Reshaping a minibinder against a Mucoromycotina peroxiredoxin

The surface this binder covers on its target, a thioredoxin-dependent peroxiredoxin from Mucoromycotina, runs from a loop near the N-terminus, across nonpolar side chains on strands and a helix end, to a polar loop with neighbouring glutamines. The 63-residue minibinder meets it with two helices and a C-terminal tail.

Target sequence: MTSIPTSETQRRIPNGTLQHVPYDPNEDLKACPIPQPYKIHEQLKGKKAVIFGIPGPFTPGCSNTHVPGFLTSRDALQAKGISEVVCLSVTDGFVMNAFGKVSDAKDKIIMAGDGSAEYCKALGLDQDLTKNGMGIRSKRFAIVVDDLVVKYIGVEQQRGVTVSGAEAVLAKL

Starting binder: QPASNMPPEQRDMLELLLEFAQEHLRELPPSDREARRHTEAMIRSIRARLAGLPTNGAPVILP

In silico complex, binder last:
Amino acid sequence: MTSIPTSETQRRIPNGTLQHVPYDPNEDLKACPIPQPYKIHEQLKGKKAVIFGIPGPFTPGCSNTHVPGFLTSRDALQAKGISEVVCLSVTDGFVMNAFGKVSDAKDKIIMAGDGSAEYCKALGLDQDLTKNGMGIRSKRFAIVVDDLVVKYIGVEQQRGVTVSGAEAVLAKL
Amino acid sequence: QPASNMPPEQRDMLELLLEFAQEHLRELPPSDREARRHTEAMIRSIRARLAGLPTNGAPVILP
């Protein structure tokens, strides 16, 4: 049973703008298209969606576990009504596009950059990895929304992918 | 950021994070002491942010 500890008022995910490159199957691996805005409320209104956050593209947990898990489960998520899967990281949209190409994300996962960390701060999911040479980054998390209303939040409390992975999300759908 | 200057939407989000963290803690087995300890630290960190207090020792999640 999903336990959403909410008041009577359904709370919406904050609005914000990320930067992404729309998927183009003809894009050359070395191409660097200009990222375009991904406006959270406009893009996700009326949809059931997953937004998951990774502390950094091209890092072990993100590259080997978190993103592949969502790719493998993309059809199962679609079958349960998820029409959009967004991967957020505190970096620019150029880096996230390259990460999406290397990860074979295609049209399955929108790779979005929160370059100023403004959106992850609005979510309360920022962390300071400056001592690790990474600066301000997001935590590892997954949020499920239905027409912008938050239905699930899983935030990792330790290294690893558990409550923020596709399996955990599927169990809450 | 001091809690008194916090945007209302961010306060709402922190309260949601707190609610989901508390539910996660209730779901963790009592025997999983490390996961419980880390979840309790996150709850303390969120509560400190809501109260405008320092979040000393908040755990970071490495990639």

Each variant is built on the current lead, initially the starting binder, and its mutations carry forward only if it becomes the new lead. All structures here are computed, and every outcome is judged from the modelled interface rather than measured.

Glu34Asp shortens an acidic side chain on binder helix 2 that only grazes the target's Gln158. The mutation seems to leave predicted affinity intact. Asp34 stays at the same fringe, where side-chain length probably matters little.

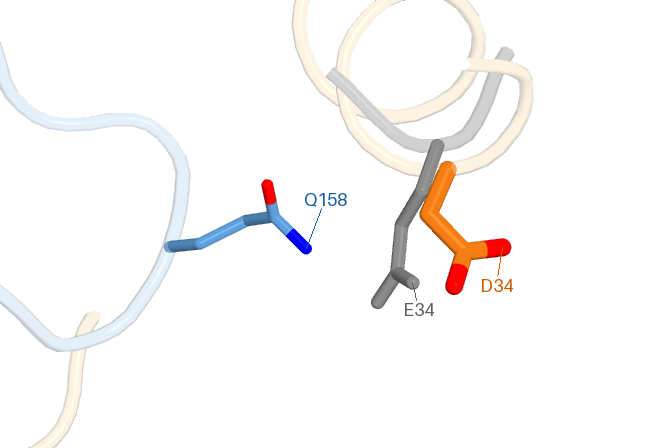
Glu34Asp beside target Gln158, with the old side chain in gray, the new one in orange and target residues in blue. Each close-up shows one of several predicted models, with close polar atoms joined by dashes; the description keeps to bonds found in a majority of the models.

Leu16Phe enlarges a helix 1 residue that rests against the target's Arg11 and Val150. In the model, it seems to hurt binding severely. No reliable pose emerges, so the new contacts are unknown. A rigid ring may be too bulky for the space leucine occupies.

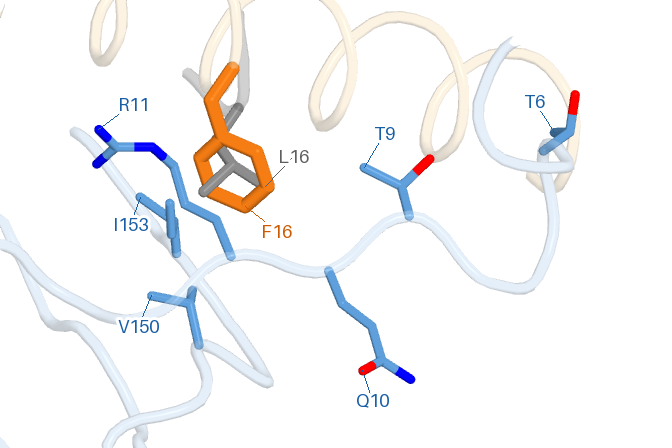
Leu16Phe with target residues including Arg11, Val150 and Ile153.

Glu19Ile + Phe20Leu + Glu34Thr alters both helices. Glu19 lies against target Pro5 and forms a salt bridge with Arg11, Phe20 covers target Pro5, Tyr152 and Ile153, and Glu34 skims Gln158. With these mutations in place, the target is predicted to be engaged worse than by the current lead. Ile19 hardly reaches Arg11, Leu20 meets target Ile4 and Ile153, and Thr34 remains peripheral. The binder's Leu16 also loses Val150, and its Arg49 loses a hydrogen bond to target Gly124. Giving up a charge pair and an aromatic surface is a plausible cost, though their shares cannot be separated.

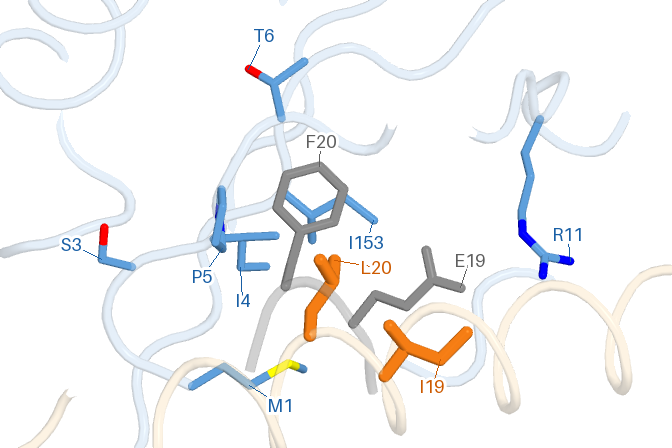
Phe20Leu and Glu19Ile with target residues including Ile4, Pro5, Arg11 and Ile153.

His38Tyr exchanges the ring on helix 2 that lies against the target's Gln157 and Gln158. Computed affinity seems unchanged. Tyr38 touches the same glutamines, suggesting that a larger ring finds nothing extra on this polar loop.

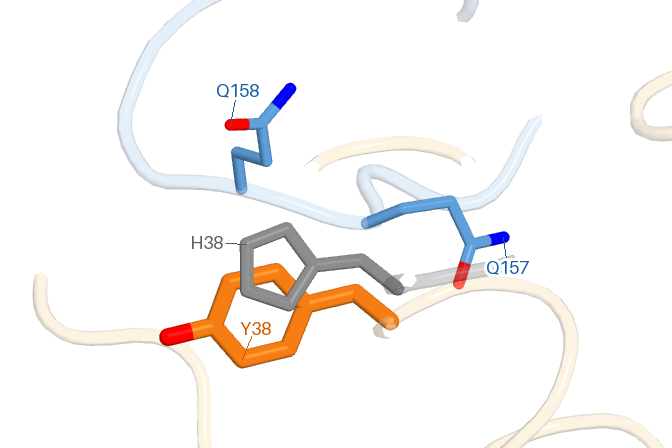
His38Tyr beside target Gln157 and Gln158.

Leu17Ile moves the branch point of a helix 1 side chain that contacts the target's Gly124, Leu125 and Ile153. The prediction is that it helps binding, and this variant becomes the lead. Ile17 keeps Leu125 and Ile153 but leaves Gly124, while binder His38 loses Gln157. These contacts do not explain the gain.

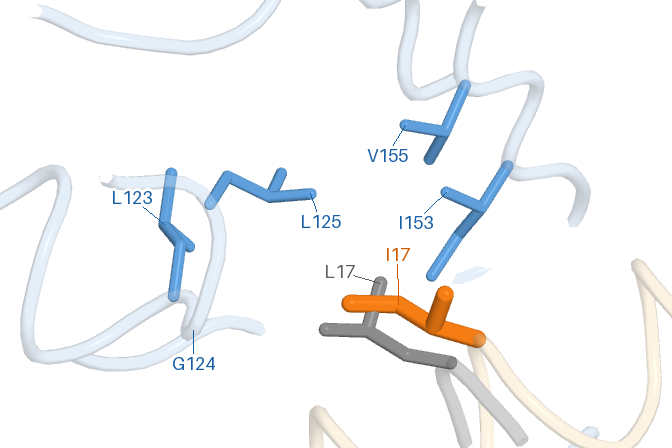
Leu17Ile among target Leu123, Gly124, Leu125, Ile153 and Val155.

Phe20Tyr adds a hydroxyl to a ring that now lies over the target's Lys151, Tyr152 and Ile153. With it in place, the modelled target is engaged about as well as by the current lead. Tyr20 hydrogen-bonds to the Lys151 backbone and keeps the other ring contacts. Elsewhere, binder His38 regains Gln157, but binder Glu27 loses its salt bridge to target Lys172. The new hydrogen bond may do little more than replace one with water.

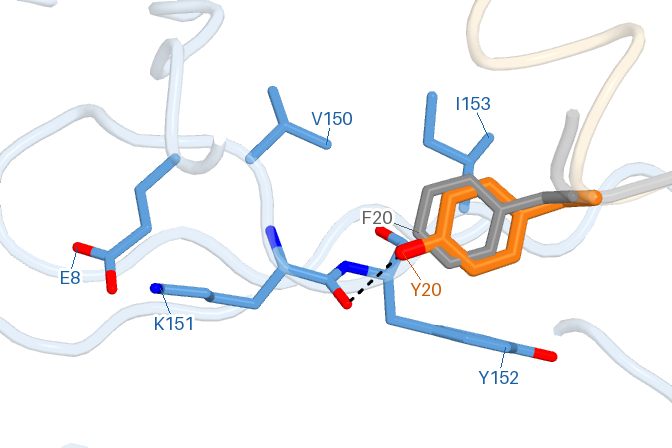
Phe20Tyr with target residues including Lys151, Tyr152 and Ile153.

Ala21Met lengthens a helix 1 residue that has no consistent contact with the target. It seems to enhance predicted affinity and is carried forward. Met21 reaches target Gln157, and Ile61 in the binder's tail picks up target Lys139. The longer side chain probably fills space that alanine leaves empty.

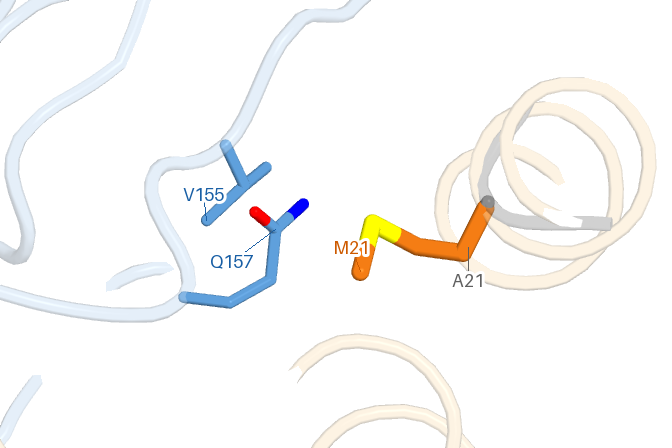
Ala21Met beside target Val155 and Gln157.

Gln10Arg puts a positive charge on helix 1, where glutamine hydrogen-bonds to the backbone of target Lys121. In the calculation, it seems binding-neutral. Arg10 keeps that bond, touches target Gly124 and forms a salt bridge with Asp126. However, binder Pro63 loses its contact with target Pro55 and its backbone hydrogen bond to Arg159, which may offset the additions.

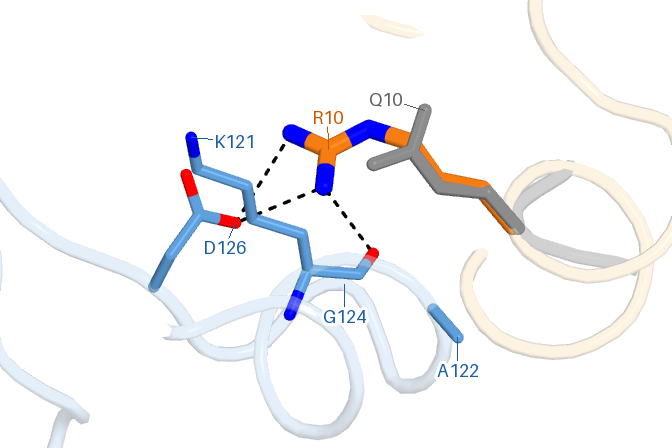
Gln10Arg with target Lys121, Ala122, Gly124 and Asp126.

Leu14Met places a more flexible chain where helix 1 touches target Gly124. The target is expected to be held about as well as by the current lead. Met14 still touches only Gly124, so it probably does the same job as leucine. Added contacts elsewhere, including binder Met21 with target Val155, bring no clear benefit.

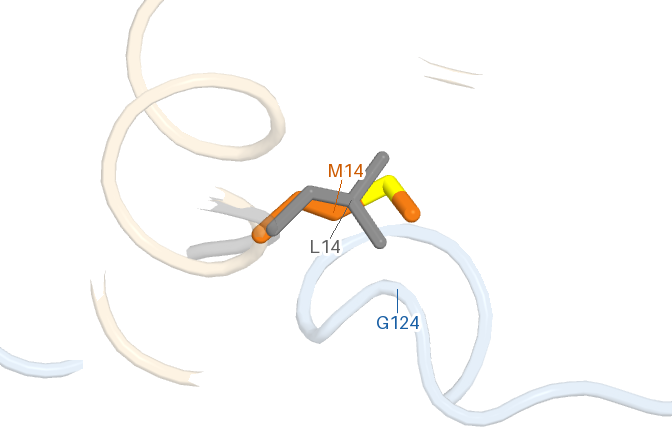
Leu14Met beside target Gly124.

Met13Phe introduces a ring where helix 1 meets the target's Pro14 and Leu123. It seems to raise computed affinity, giving a new lead. Phe13 keeps both partners and adds target Ile13, Ile143, Val150 and Ile153. Nearby, binder Glu9 gains a salt bridge with target Arg12, and binder Gln10 shifts its hydrogen bond to the backbone of target Ala122. The likely explanation is a hydrophobic pocket that a broad ring fills more completely than a slender chain.

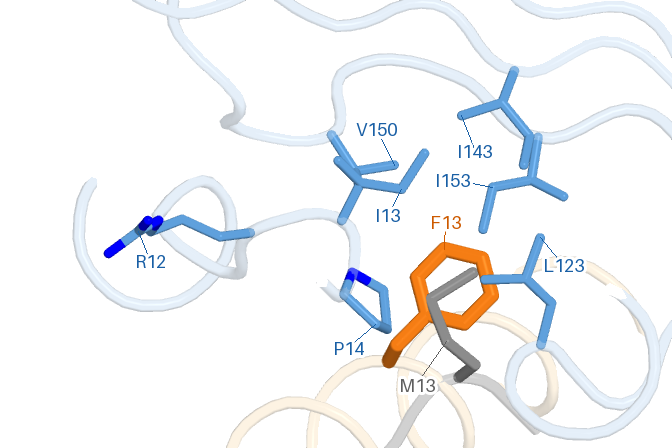
Met13Phe with target residues including Ile13, Pro14, Leu123, Ile143, Val150 and Ile153.

Val60Phe introduces a ring in the tail, where valine sits against target Gln127 and Leu129. The model suggests that it hurts binding. Phe60 keeps these partners and adds target Asn132, but binder Pro63 loses its backbone hydrogen bond to target Arg159. The extra bulk may unsettle the end of the tail.

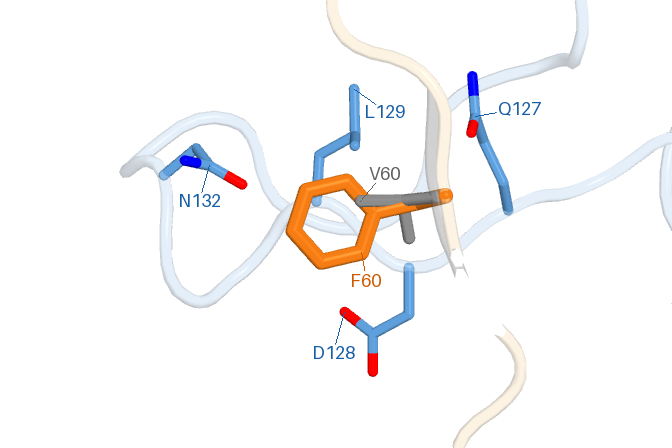
Val60Phe with target Gln127, Asp128, Leu129 and Asn132.

Arg49Tyr replaces a helix 2 residue that lies on target Gly124 and forms a salt bridge with Asp126. With tyrosine in place, predicted engagement is worse than with the current lead. Tyr49 finds no lasting partner, and the binder's Glu9 and Gln10 lose their polar links to target Arg12 and Ala122. The acidic Asp126 probably favors a long, positively charged neighbour.

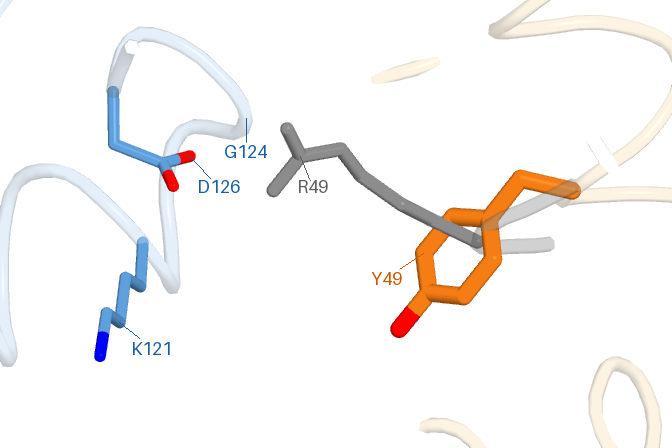
Arg49Tyr with target Lys121, Gly124 and Asp126.

Ile61Leu reshapes a tail residue that hydrogen-bonds through its backbone to target Gln127 and leans on Gln157, Gln158 and Arg159. It seems to preserve modelled affinity. Leu61 loses Arg159 but retains the rest, so an aliphatic side chain of the same size appears to serve equally well.

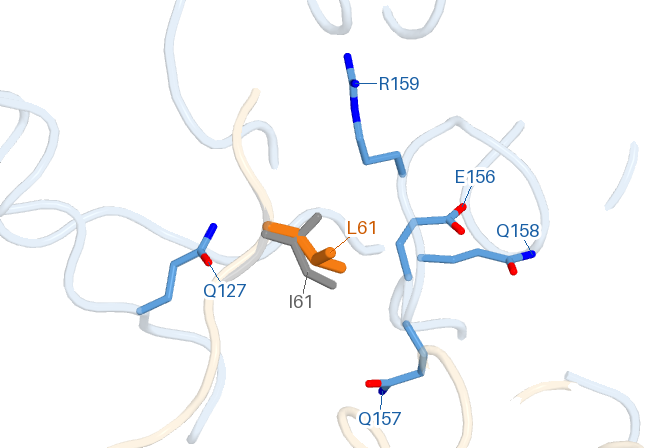
Ile61Leu with target residues including Gln127, Gln157, Gln158 and Arg159.

Glu34Tyr + Ala35Asn + Thr39Leu changes the face of helix 2 beside target Gln157, which Ala35 and Thr39 contact and Glu34 only brushes. By prediction, the combination hurts binding badly. Tyr34 settles against target Gln158, but Asn35 and Leu39 make only glancing contact with the loop. Binder Glu9 and Ile61 also lose packing against target Arg12 and Arg159, respectively. Larger side chains may keep the helix from sitting close, although no single mutation can be blamed.

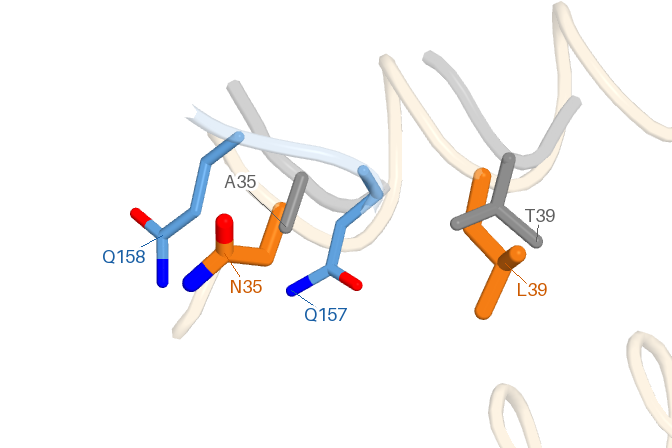
Ala35Asn and Thr39Leu beside target Gln157 and Gln158.

Ile17Leu + Met21Ile + His38Asn revisits familiar positions. Ile17 touches target Leu125 and Ile153, Met21 now touches Val155, and His38 touches Gln157. With these mutations in place, the target is predicted to be engaged better than by the current lead, and all three are kept. Leu17 and Ile21 retain the same partners, while Asn38 stays against Gln157 and adds a hydrogen bond to its backbone. That bond may contribute, but this variant does not isolate it. The return of leucine also shows that Ile17 is dispensable in this setting.

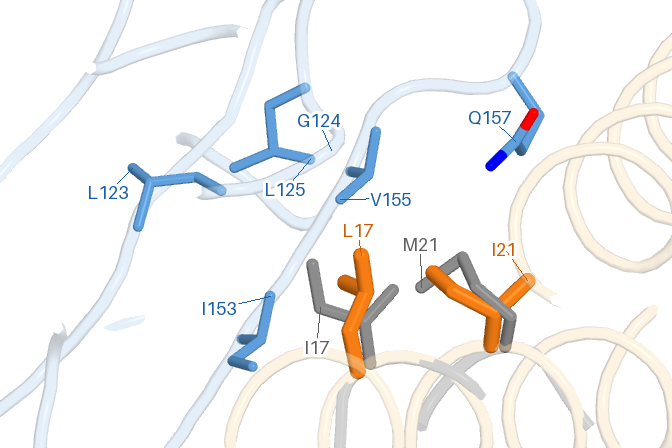
Ile17Leu and Met21Ile with target residues including Leu125, Ile153, Val155 and Gln157.

Gln10Arg is tested on this lead too, where the binder's glutamine rests on target Ala122 and hydrogen-bonds to its backbone. It seems to leave computed affinity where it is. Arg10 keeps both interactions and adds a hydrogen bond to the backbone of target Lys121. Competition from water may limit what that bond is worth.

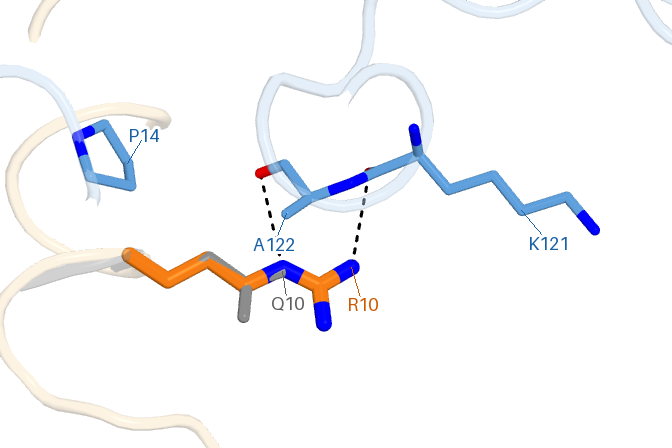
Gln10Arg with target Pro14, Lys121 and Ala122.

Phe13Leu + Glu19Leu + Ala35Leu places leucines on both helices. Phe13 occupies the hydrophobic pocket, Glu19 pairs with target Arg11, and Ala35 lightly brushes target Gln157 and Gln158. In the model, binding seems to suffer greatly. Leu13 reaches only target Pro14 and Leu123, and Leu19 loses the salt bridge and merely skims target Glu8. Leu35 does settle against both glutamines, but binder Asp32 loses its hydrogen bond to Gln158. An underfilled pocket and a missing charge pair would fit the earlier variants, though neither is tested alone here.

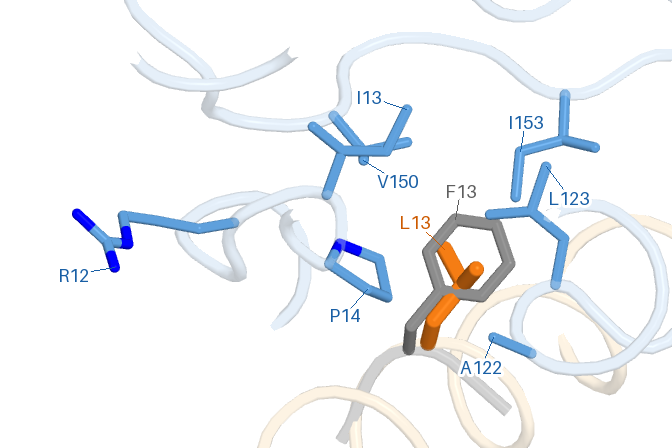
Phe13Leu with target residues including Ile13, Pro14, Leu123, Val150 and Ile153.

Ile61Phe enlarges the tail residue that bonds through its backbone to target Gln127 and now rests on Gln157 and Gln158. With the ring in place, the target is expected to be engaged less well than by the current lead. Phe61 keeps the same partners, but binder Asp32 loses its hydrogen bond to Gln158. Since leucine is tolerated here, the ring may be crowding the glutamine loop.

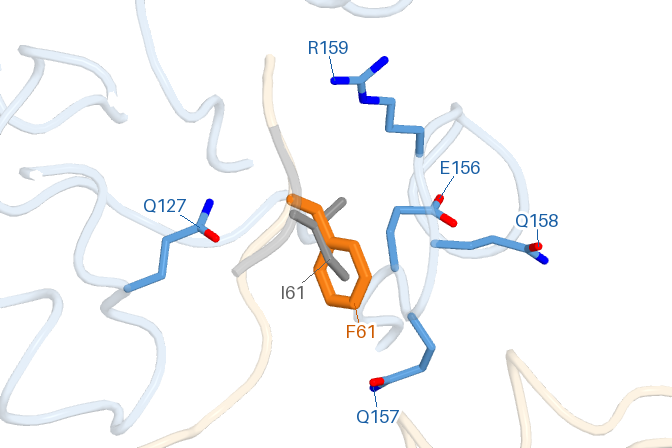
Ile61Phe with target residues including Gln127, Gln157, Gln158 and Arg159.

The best design overall is the lead produced by Ile17Leu + Met21Ile + His38Asn. Its net differences from the start are Met13Phe + Ala21Ile + His38Asn. Its interface is modelled with confidence, and it is predicted to bind far better than the starting binder.

Final binder: QPASNMPPEQRDFLELLLEFIQEHLRELPPSDREARRNTEAMIRSIRARLAGLPTNGAPVILP

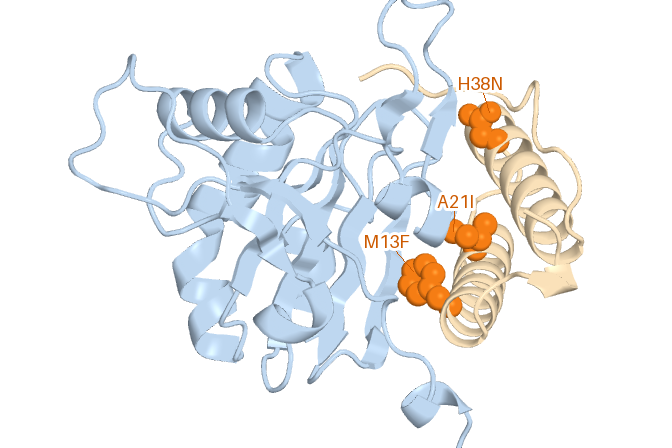
The whole final complex, with the target in pale blue, the binder in pale orange and side chains that differ from the start as orange spheres.

The predictions favor a binder whose first helix matches the target's nonpolar patch in both size and chemistry. That means phenylalanine at position 13 to fill the pocket, leucine at 16, leucine or isoleucine at 17, an aromatic ring at 20, and methionine or isoleucine in preference to alanine at 21. Around this core, the binder's Glu9, Glu19 and Arg49 supply opposite charges to the target's Arg12, Arg11 and Asp126, respectively.

At the target's Gln157 and Gln158, the favored design uses compact polar residues, Asp32, Asn38 and Thr39, with a small Ala35 alongside. Its tail is held by backbone hydrogen bonds and by the nonpolar side chains of Val60, Ile61, Leu62 and Pro63, with leucine also acceptable at 61. The predictions argue against phenylalanine at 16, 60 or 61 and against trading Arg49 for tyrosine. Less directly, since the evidence comes from combined mutations, they discourage removing the charge at 19 or enlarging 35 and 39 together. Extra polar bonds from positions 10 and 20 bring no clear predicted gain.